Tuning a nanobody against a bacterial cytoplasmic protein

A phenylalanine on a beta strand, next to a helix rich in alanine and glutamate, marks the site this nanobody faces on its target, a bacterial cytoplasmic protein. The structures and binding effects described here are computed, not measured.

Target sequence: MNNPDLAKISDLKVDQKNLYREEVITDMKFATIRQLIPVLPDGQRDDRRNILFFGHTQIVTPGGALPLQFEIDAKSLKQAMDLFPEAVKKAFEELVEEMKEAQRRSESRIVVPGTPPGGKIVMP

Starting nanobody: QVQLVETGGGSVQAGDSLTLSCAASERISSFNKLGWYRQVPGKEREPVAALRVLTSNTNYADSVEGRFTISRDNAKNTMYLRMSSLKPEDTAVYYCAAKRWLSLGLEYDYWGQGTQVTVSS

Backbone model:
Amino acid sequence: MNNPDLAKISDLKVDQKNLYREEVITDMKFATIRQLIPVLPDGQRDDRRNILFFGHTQIVTPGGALPLQFEIDAKSLKQAMDLFPEAVKKAFEELVEEMKEAQRRSESRIVVPGTPPGGKIVMP
Amino acid sequence: QVQLVETGGGSVQAGDSLTLSCAASERISSFNKLGWYRQVPGKEREPVAALRVLTSNTNYADSVEGRFTISRDNAKNTMYLRMSSLKPEDTAVYYCAAKRWLSLGLEYDYWGQGTQVTVSS
């Protein structure tokens, strides 16, 4: 019997029903858009499936750059660019809510006497 | 942790209409994408309908287009699947799903437990 890990690797197969040609478009500033154009196994355009768009950006914070990634509901690159700012806003709002929820969960676990809840503490 | 709960399933006759509801434990307006899927025992779960929250654009499986409508009510934190002209082939367990903005890929992040729809000829 061969090594089980090698046998699992040899079972990996490209999913020929989900192939895309990926193009990356950037303004060399803040926006990166991945345009995924569906293709058939021979590389020809698959007209049965829609083009997909994903956005990437970074939010600069005092702690460094935070990456954001999100899907954009667009049918063209132009529309993806037009929707990009609002999609960033929605993704960022979700990130902020996750951070607030994590902080509330931490504060409700333990209250240390003399340390104000949610107080400003300079930490490394 | 987001919870999704389907209601409105049941047994109906071919040609009838039925509306499924999916209540969410947080604001439905904050999701990127909402969806309905269905599964026949022994088969893979298949997409039925999807709604893009930002644009309100909808998409349907070929087998249900023109008969089914996905919608939402932000005030009630509920999404819907209105099914009309039901056929025996629509018999399945129906699941609602939601996708967050920050999740990677196209997969949905949250799923309901499912509700049975049975259509008799």

Numbering runs sequentially along each chain, not by an antibody scheme. That phenylalanine is the target's Phe70, and the nanobody's Trp101, in CDR3, initially rests against it. Each variant is built on the baseline, the best design so far, and all mutations are in the nanobody.

Versus the baseline, a variant with N32E, R52K and R100S is predicted to bind far worse. In the baseline, Asn32 in CDR1 hydrogen-bonds to the backbone of target Glu71, Arg52 in CDR2 forms salt bridges with target Glu71 and Asp73, and Arg100 in CDR3 pairs with target Glu94. The variant has no reliable pose, but adding an acid and removing a positive charge plausibly suits this acidic surface poorly.

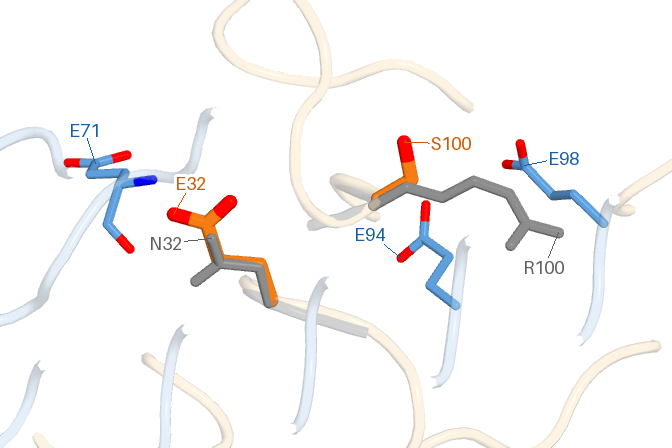
R100S and N32E overlaid on the baseline pose near target Glu71, Glu94 and Glu98, with old side chains gray, new ones orange and target residues blue. Only one of the repeated predictions is pictured each time, with dashes for its possible hydrogen bonds; the text counts only contacts that most of the models share.

For L54K, T55W and L102H, predicted binding is much lower. In CDR2, Leu54 lies against target Glu86, while Thr55 touches target Leu83 and hydrogen-bonds to Asp73. Leu102 in CDR3 sits against target Glu94 and Leu95. Tryptophan may be too bulky for the threonine's spot, though no dependable structure emerges to check this.

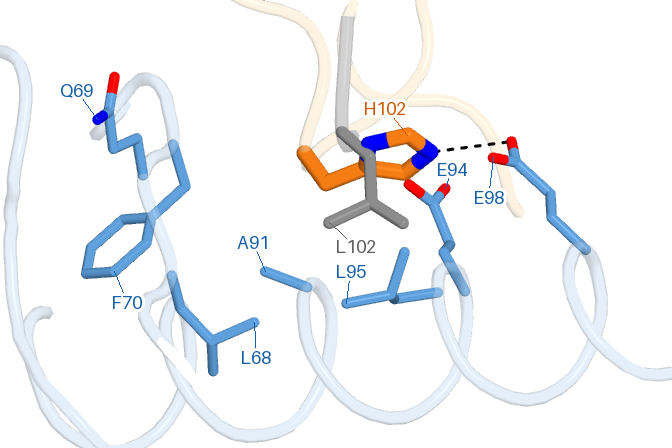
L102H beside target Ala91, Glu94 and Leu95.

Next to the baseline, the L104G and L106P variant is expected to bind far worse. Both positions are in CDR3, where Leu104 contacts target Gln69 and Leu106 only grazes target Leu52. The new pose is uncertain, but glycine removes a packing side chain and may loosen the loop.

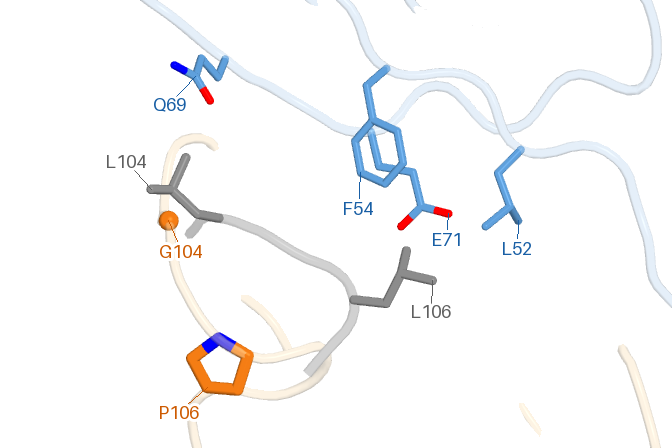
L104G and L106P overlaid on the baseline pose near target Leu52, Phe54 and Gln69.

With K33R, S56D and W101F, the modelled interaction benefits. Lys33 in CDR1 has no stable contact, whereas Arg33 offers its broad guanidinium group to target Glu71 and Asp73. Phe101 keeps tryptophan's packing on target Lys90 and Ala91 and its backbone hydrogen bond to Glu94. It gives up contact with target Phe70 and Ala87 but gains a backbone-to-backbone hydrogen bond with Glu71. Position 56 in CDR2 makes no lasting contact either way.

Arg52 loses its bridge to target Glu71, and Thr55 lets go of target Asp73. The new bonds apparently outweigh these losses, and all three mutations enter the baseline.

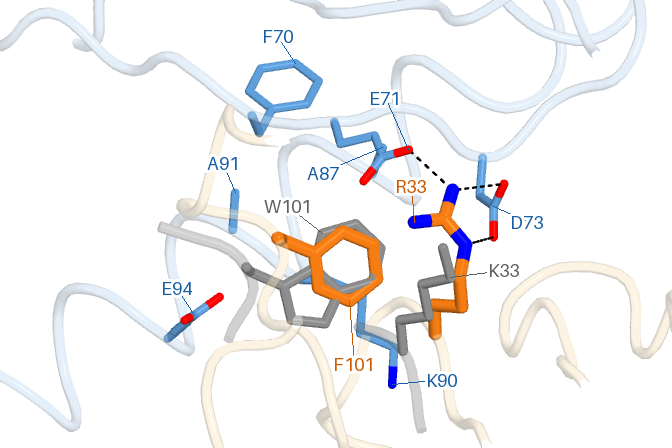
W101F and K33R among target Phe70, Glu71, Asp73, Lys90 and Ala91.

Per the model, combining R52G, L102F and L104S probably impairs recognition severely. Glycine cannot keep Arg52's bridge to target Asp73, and serine is a small, polar substitute for Leu104, which now covers target Phe54, Gln69 and Phe70. Phenylalanine might also crowd target Ala91 and Leu95, though the pose is too uncertain to tell.

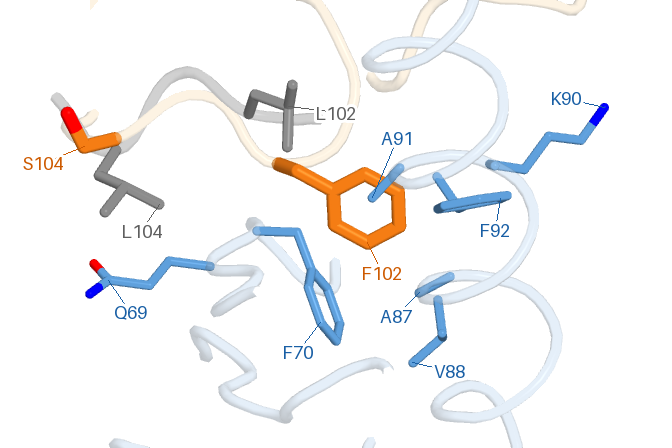
L102F and L104S overlaid on the baseline pose near target Gln69, Phe70 and Ala91.

Versus the baseline, R100G with S103E is predicted to bind far worse. Arg100's salt bridge to target Glu94 is no longer possible, and a glutamate replaces the CDR3 serine that brushes target Glu71. No convincing pose forms, and a poorer charge match is a reasonable suspect.

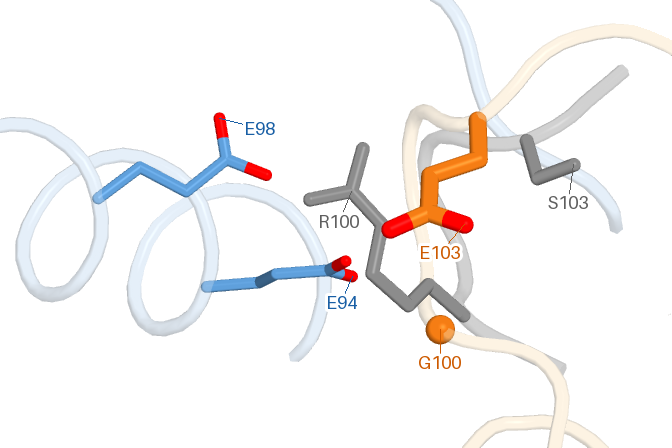
R100G and S103E overlaid on the baseline pose, with target Glu94 and Glu98.

For L54Q and F101L, predicted binding is lower. Leu54 currently packs against target Leu83, Glu86 and Ala87, and Phe101 against target Lys90 and Ala91. The variant cannot be placed reliably, but a polar amide and a smaller, nonaromatic side chain may cover these patches less well.

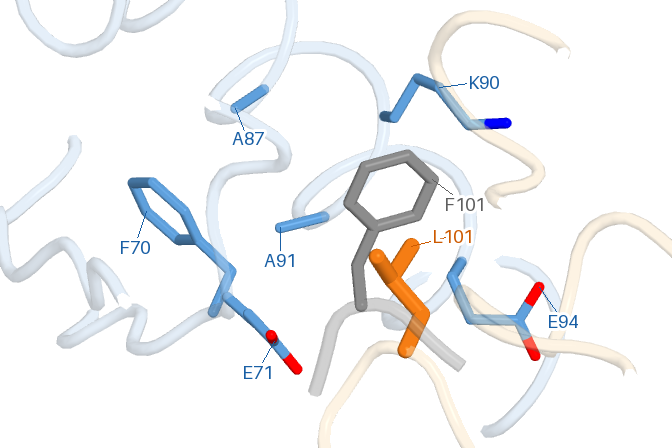
F101L near target Phe70, Lys90 and Ala91.

Next to the baseline, the N32R and T55R variant is expected to bind much worse. Asn32 hydrogen-bonds to target Glu71, including its backbone, and Thr55 rests on target Leu83. With no trustworthy pose, my guess is that long arginines do not fit these close contacts, even with acids nearby.

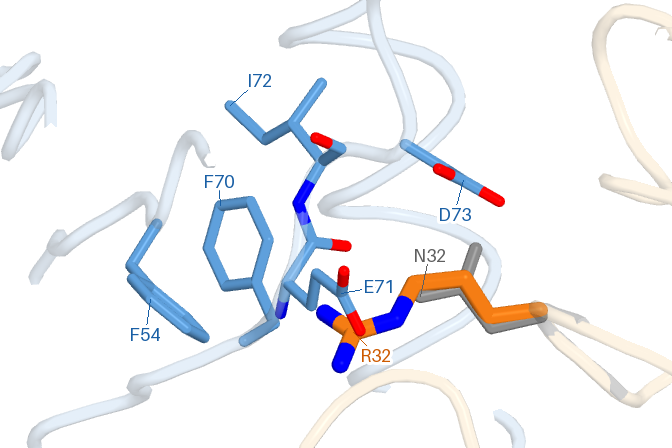
N32R overlaid on the baseline pose near target Phe70, Glu71 and Asp73.

With F101W and L104I, the modelled interaction suffers. Ile104 touches the same target residues as leucine. Tryptophan picks up target Ala87 but lacks the backbone hydrogen bond to Glu71. Thr55 regains its bond to target Asp73, while Arg33 loses its bridge there and Leu54 leaves target Ala87. The larger ring may seat the loops differently, although the isoleucine could also contribute.

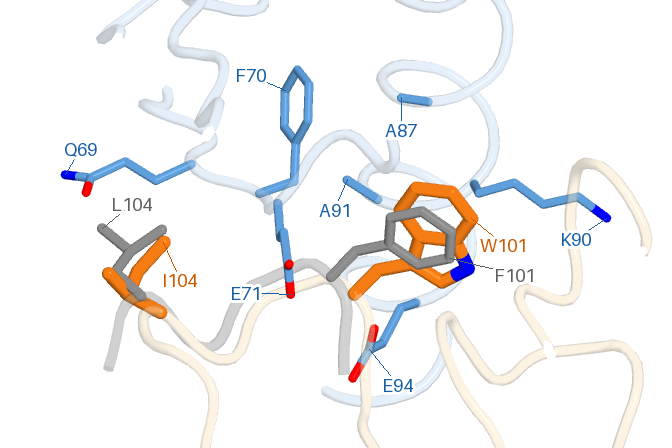
F101W and L104I near target Gln69, Phe70, Glu71, Ala87 and Lys90.

Per the model, N57D with L106P probably enhances recognition greatly. Asn57 in CDR2 only packs against target Lys75, whereas Asp57 forms a salt bridge with it, so here an acid has a partner. Pro106 touches target Leu52 as the leucine does, and may stiffen CDR3. The two contributions cannot be separated, but the proline is evidently tolerated here, which points toward L104G as the trouble in their earlier pairing. Both N57D and L106P join the baseline.

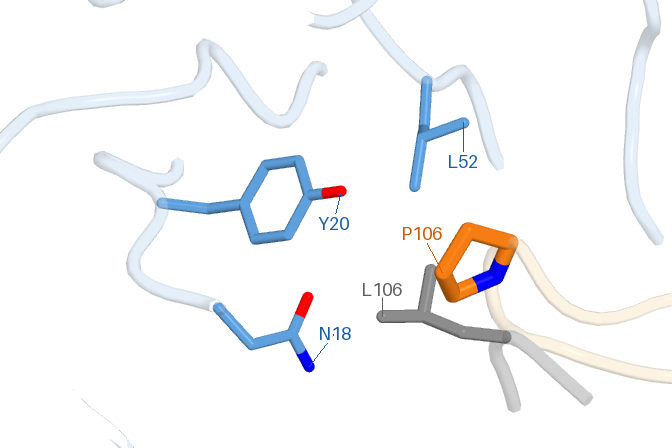
L106P near target Asn18, Tyr20 and Leu52.

Versus the new baseline, the set R52Q, L54Y and R100Q is predicted to bind far worse. Neutral glutamines cannot replace the salt bridges from Arg52 to target Asp73 or from Arg100 to target Glu94 and, now, Glu98. Tyrosine may also overfill Leu54's place, but the pose is unresolved.

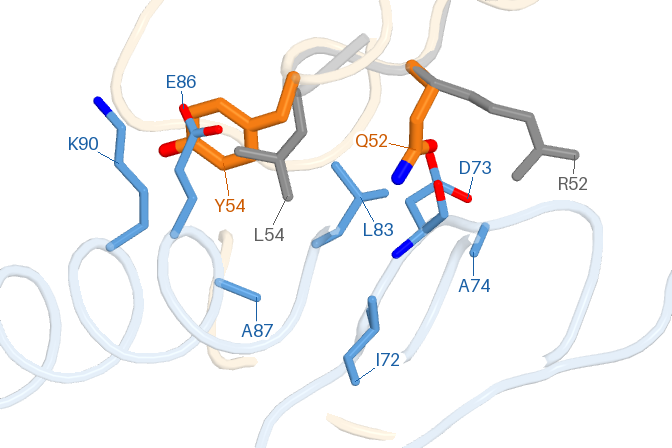
L54Y and R52Q overlaid on the baseline pose near target Asp73, Leu83, Glu86 and Ala87.

For F101Q, L102G and L104G, predicted binding is far lower. These mutations strip three hydrophobic side chains from CDR3, where they cover the target's helix around Ala91 and its strand around Phe70. Lost packing and a floppier loop could explain why no clear pose remains.

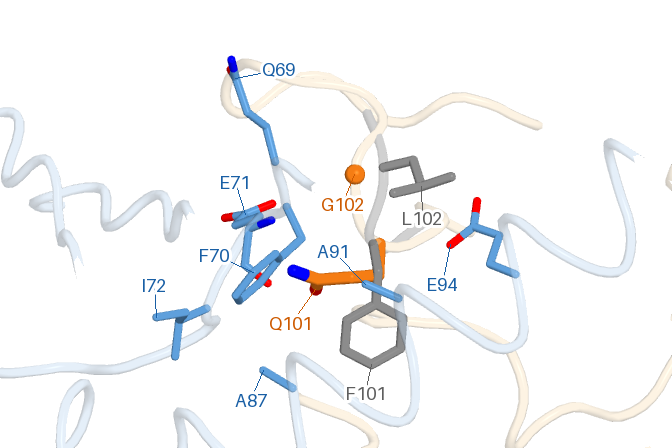
F101Q and L102G overlaid on the baseline pose near target Phe70, Ala91 and Glu94.

Next to the baseline, the R33K and F101R variant is expected to bind far worse. Arg33 bridges target Glu71 and Asp73, which lysine does not do in the starting design. Arg101 would put a charge where the phenyl ring meets target Lys90 and Ala91. Either could hurt, and no reliable structure distinguishes them.

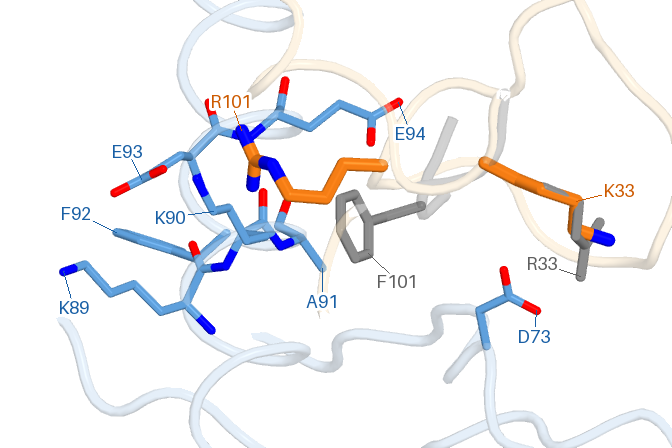
F101R and R33K overlaid on the baseline pose near target Asp73, Lys90, Ala91 and Glu94.

With R33Y, L54G and L102V, the modelled interaction suffers badly. Tyrosine lacks Arg33's charge, glycine removes Leu54's packing, and valine may be too short to reach target Ala91 and Leu95 as Leu102 does. These remain inferences, since the variant does not dock convincingly.

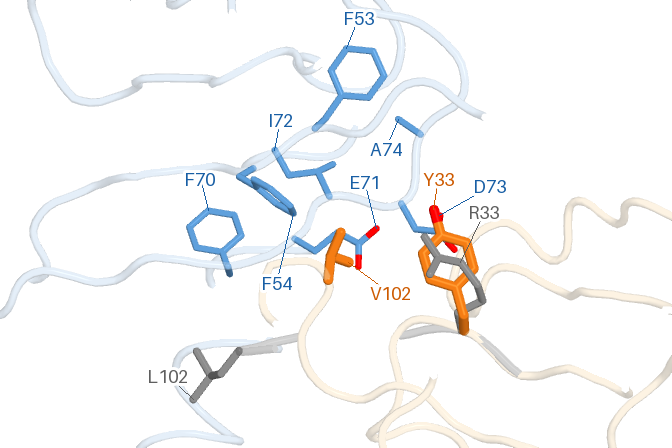
L102V and R33Y overlaid on the baseline pose, with target Phe70, Glu71 and Asp73.

Per the model, combining N32P, D57V and R100N probably impairs recognition severely. Proline lacks the amide side chain of Asn32, which bonds to target Glu71. Valine and asparagine cannot form the salt bridges to target Lys75, Glu94 and Glu98. The pose is undetermined, and the damage may well be shared.

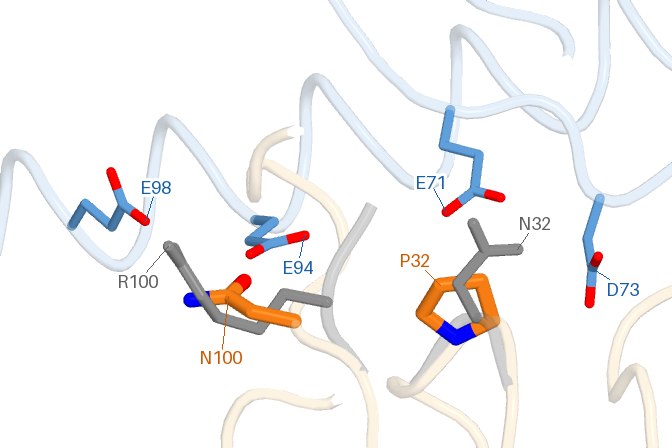
R100N and N32P overlaid on the baseline pose near target Glu71, Glu94 and Glu98.

Versus the baseline, the set L54K, D57T and L104F is predicted to bind far worse. The nanobody shifts position. Lys54 trades leucine's packing for a backbone hydrogen bond with target Lys90, Thr57 loses target Lys75, and Phe104 leaves target Phe70 while reaching Arg34 and Leu36.

The nanobody's Arg27 gains bridges to target Glu94 and Glu101, but Asn32's bond to target Glu71, Arg33's bridge to Asp73 and Thr55's contact with Leu83 all disappear. The new contacts seem not to repay the loss of the old ones.

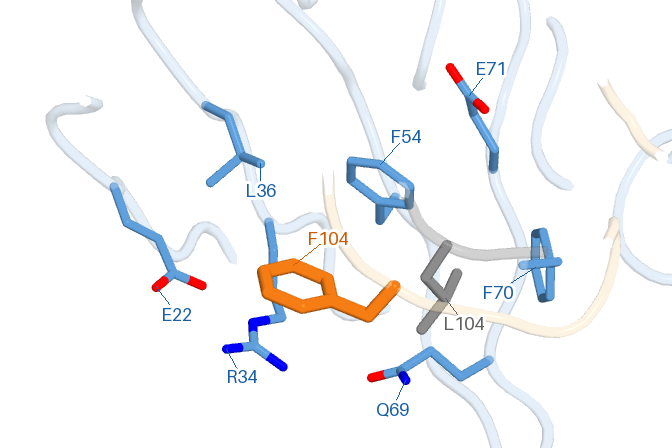
L104F among target Arg34, Leu36, Phe54, Gln69 and Phe70.

For L54F and S103D, predicted binding is much lower. Phenylalanine preserves Leu54's hydrophobicity but may be the wrong shape for target Leu83, Glu86 and Ala87. Asp103, like the earlier glutamate, would bring an acid near target Glu71. Without a credible pose, either explanation is possible.

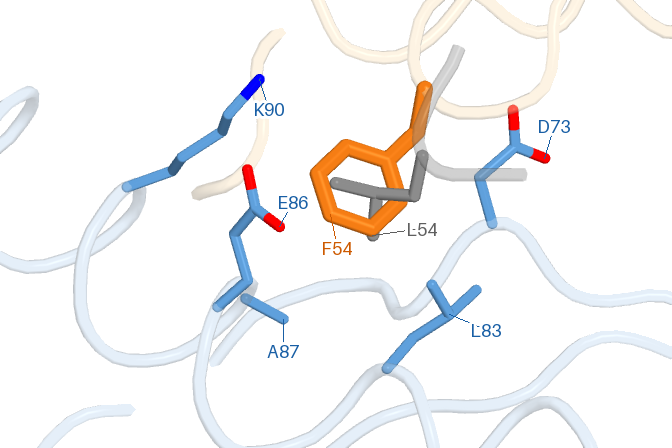
L54F near target Leu83, Glu86 and Ala87.

Next to the baseline, the L102R and S103N variant is expected to bind better. Arg102 retains leucine's packing on target Ala91, Glu94 and Leu95 and its backbone hydrogen bond to Glu94, then adds salt bridges to Glu94 and Glu98. Its long stem seems to stand in for leucine while its tip reaches the acids. Asn103 only skims target Glu71, as serine does, and Arg52 gains a hydrogen bond to the backbone of target Asp73. Arg102 is the likelier contributor, though it is not tested alone. Both mutations are kept.

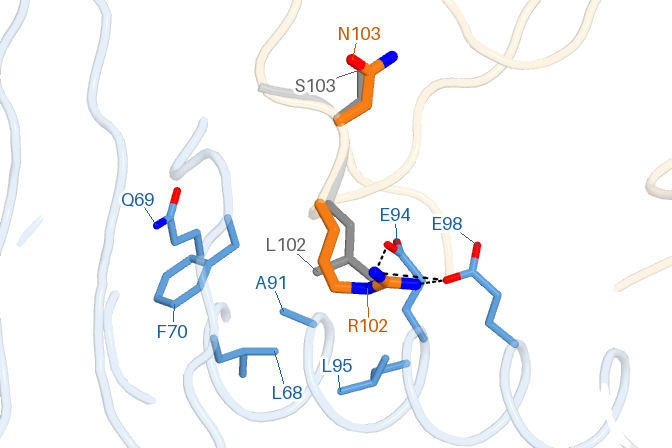
L102R and S103N near target Ala91, Glu94, Leu95 and Glu98.

That variant is the best overall. It carries K33R, S56D, N57D, W101F, L102R, S103N and L106P, has a confidently modelled interface, and is predicted to bind far better than the starting nanobody.

Final nanobody: QVQLVETGGGSVQAGDSLTLSCAASERISSFNRLGWYRQVPGKEREPVAALRVLTDDTNYADSVEGRFTISRDNAKNTMYLRMSSLKPEDTAVYYCAAKRFRNLGPEYDYWGQGTQVTVSS

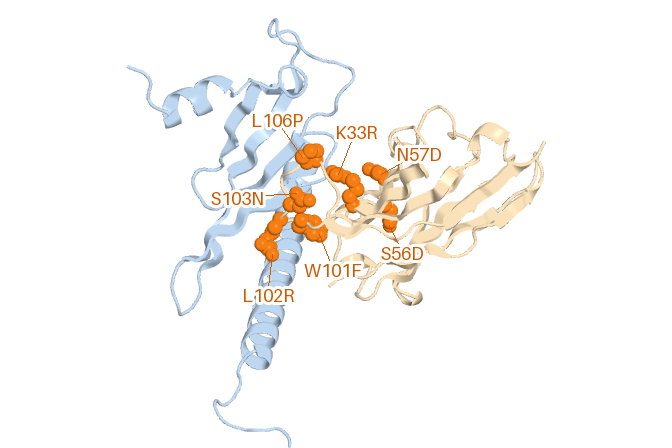
The final complex, with the target pale blue, the nanobody pale orange and side chains that differ from the start as orange spheres.

For this target, the predictions favor charges placed opposite specific partners. On the nanobody, that means Arg33 and Arg52 at the target's Glu71 and Asp73 patch, Arg100 and Arg102 by target Glu94 and Glu98, and Asp57 at target Lys75. The packing between them favors moderate sizes: Phe101 against the target's helix, Leu104 over target Phe54 and Phe70, and Leu54 and Thr55 by target Leu83. Asn32 supplies a hydrogen bond to the target's strand, and proline is accommodated at 106.

The predictions argue against neutralizing those charges, putting acids at 32 or 103, and either trimming the packing residues to glycine or enlarging them to bulkier rings. Because the mutations come in groups, these preferences are firmer as a pattern than at any single position.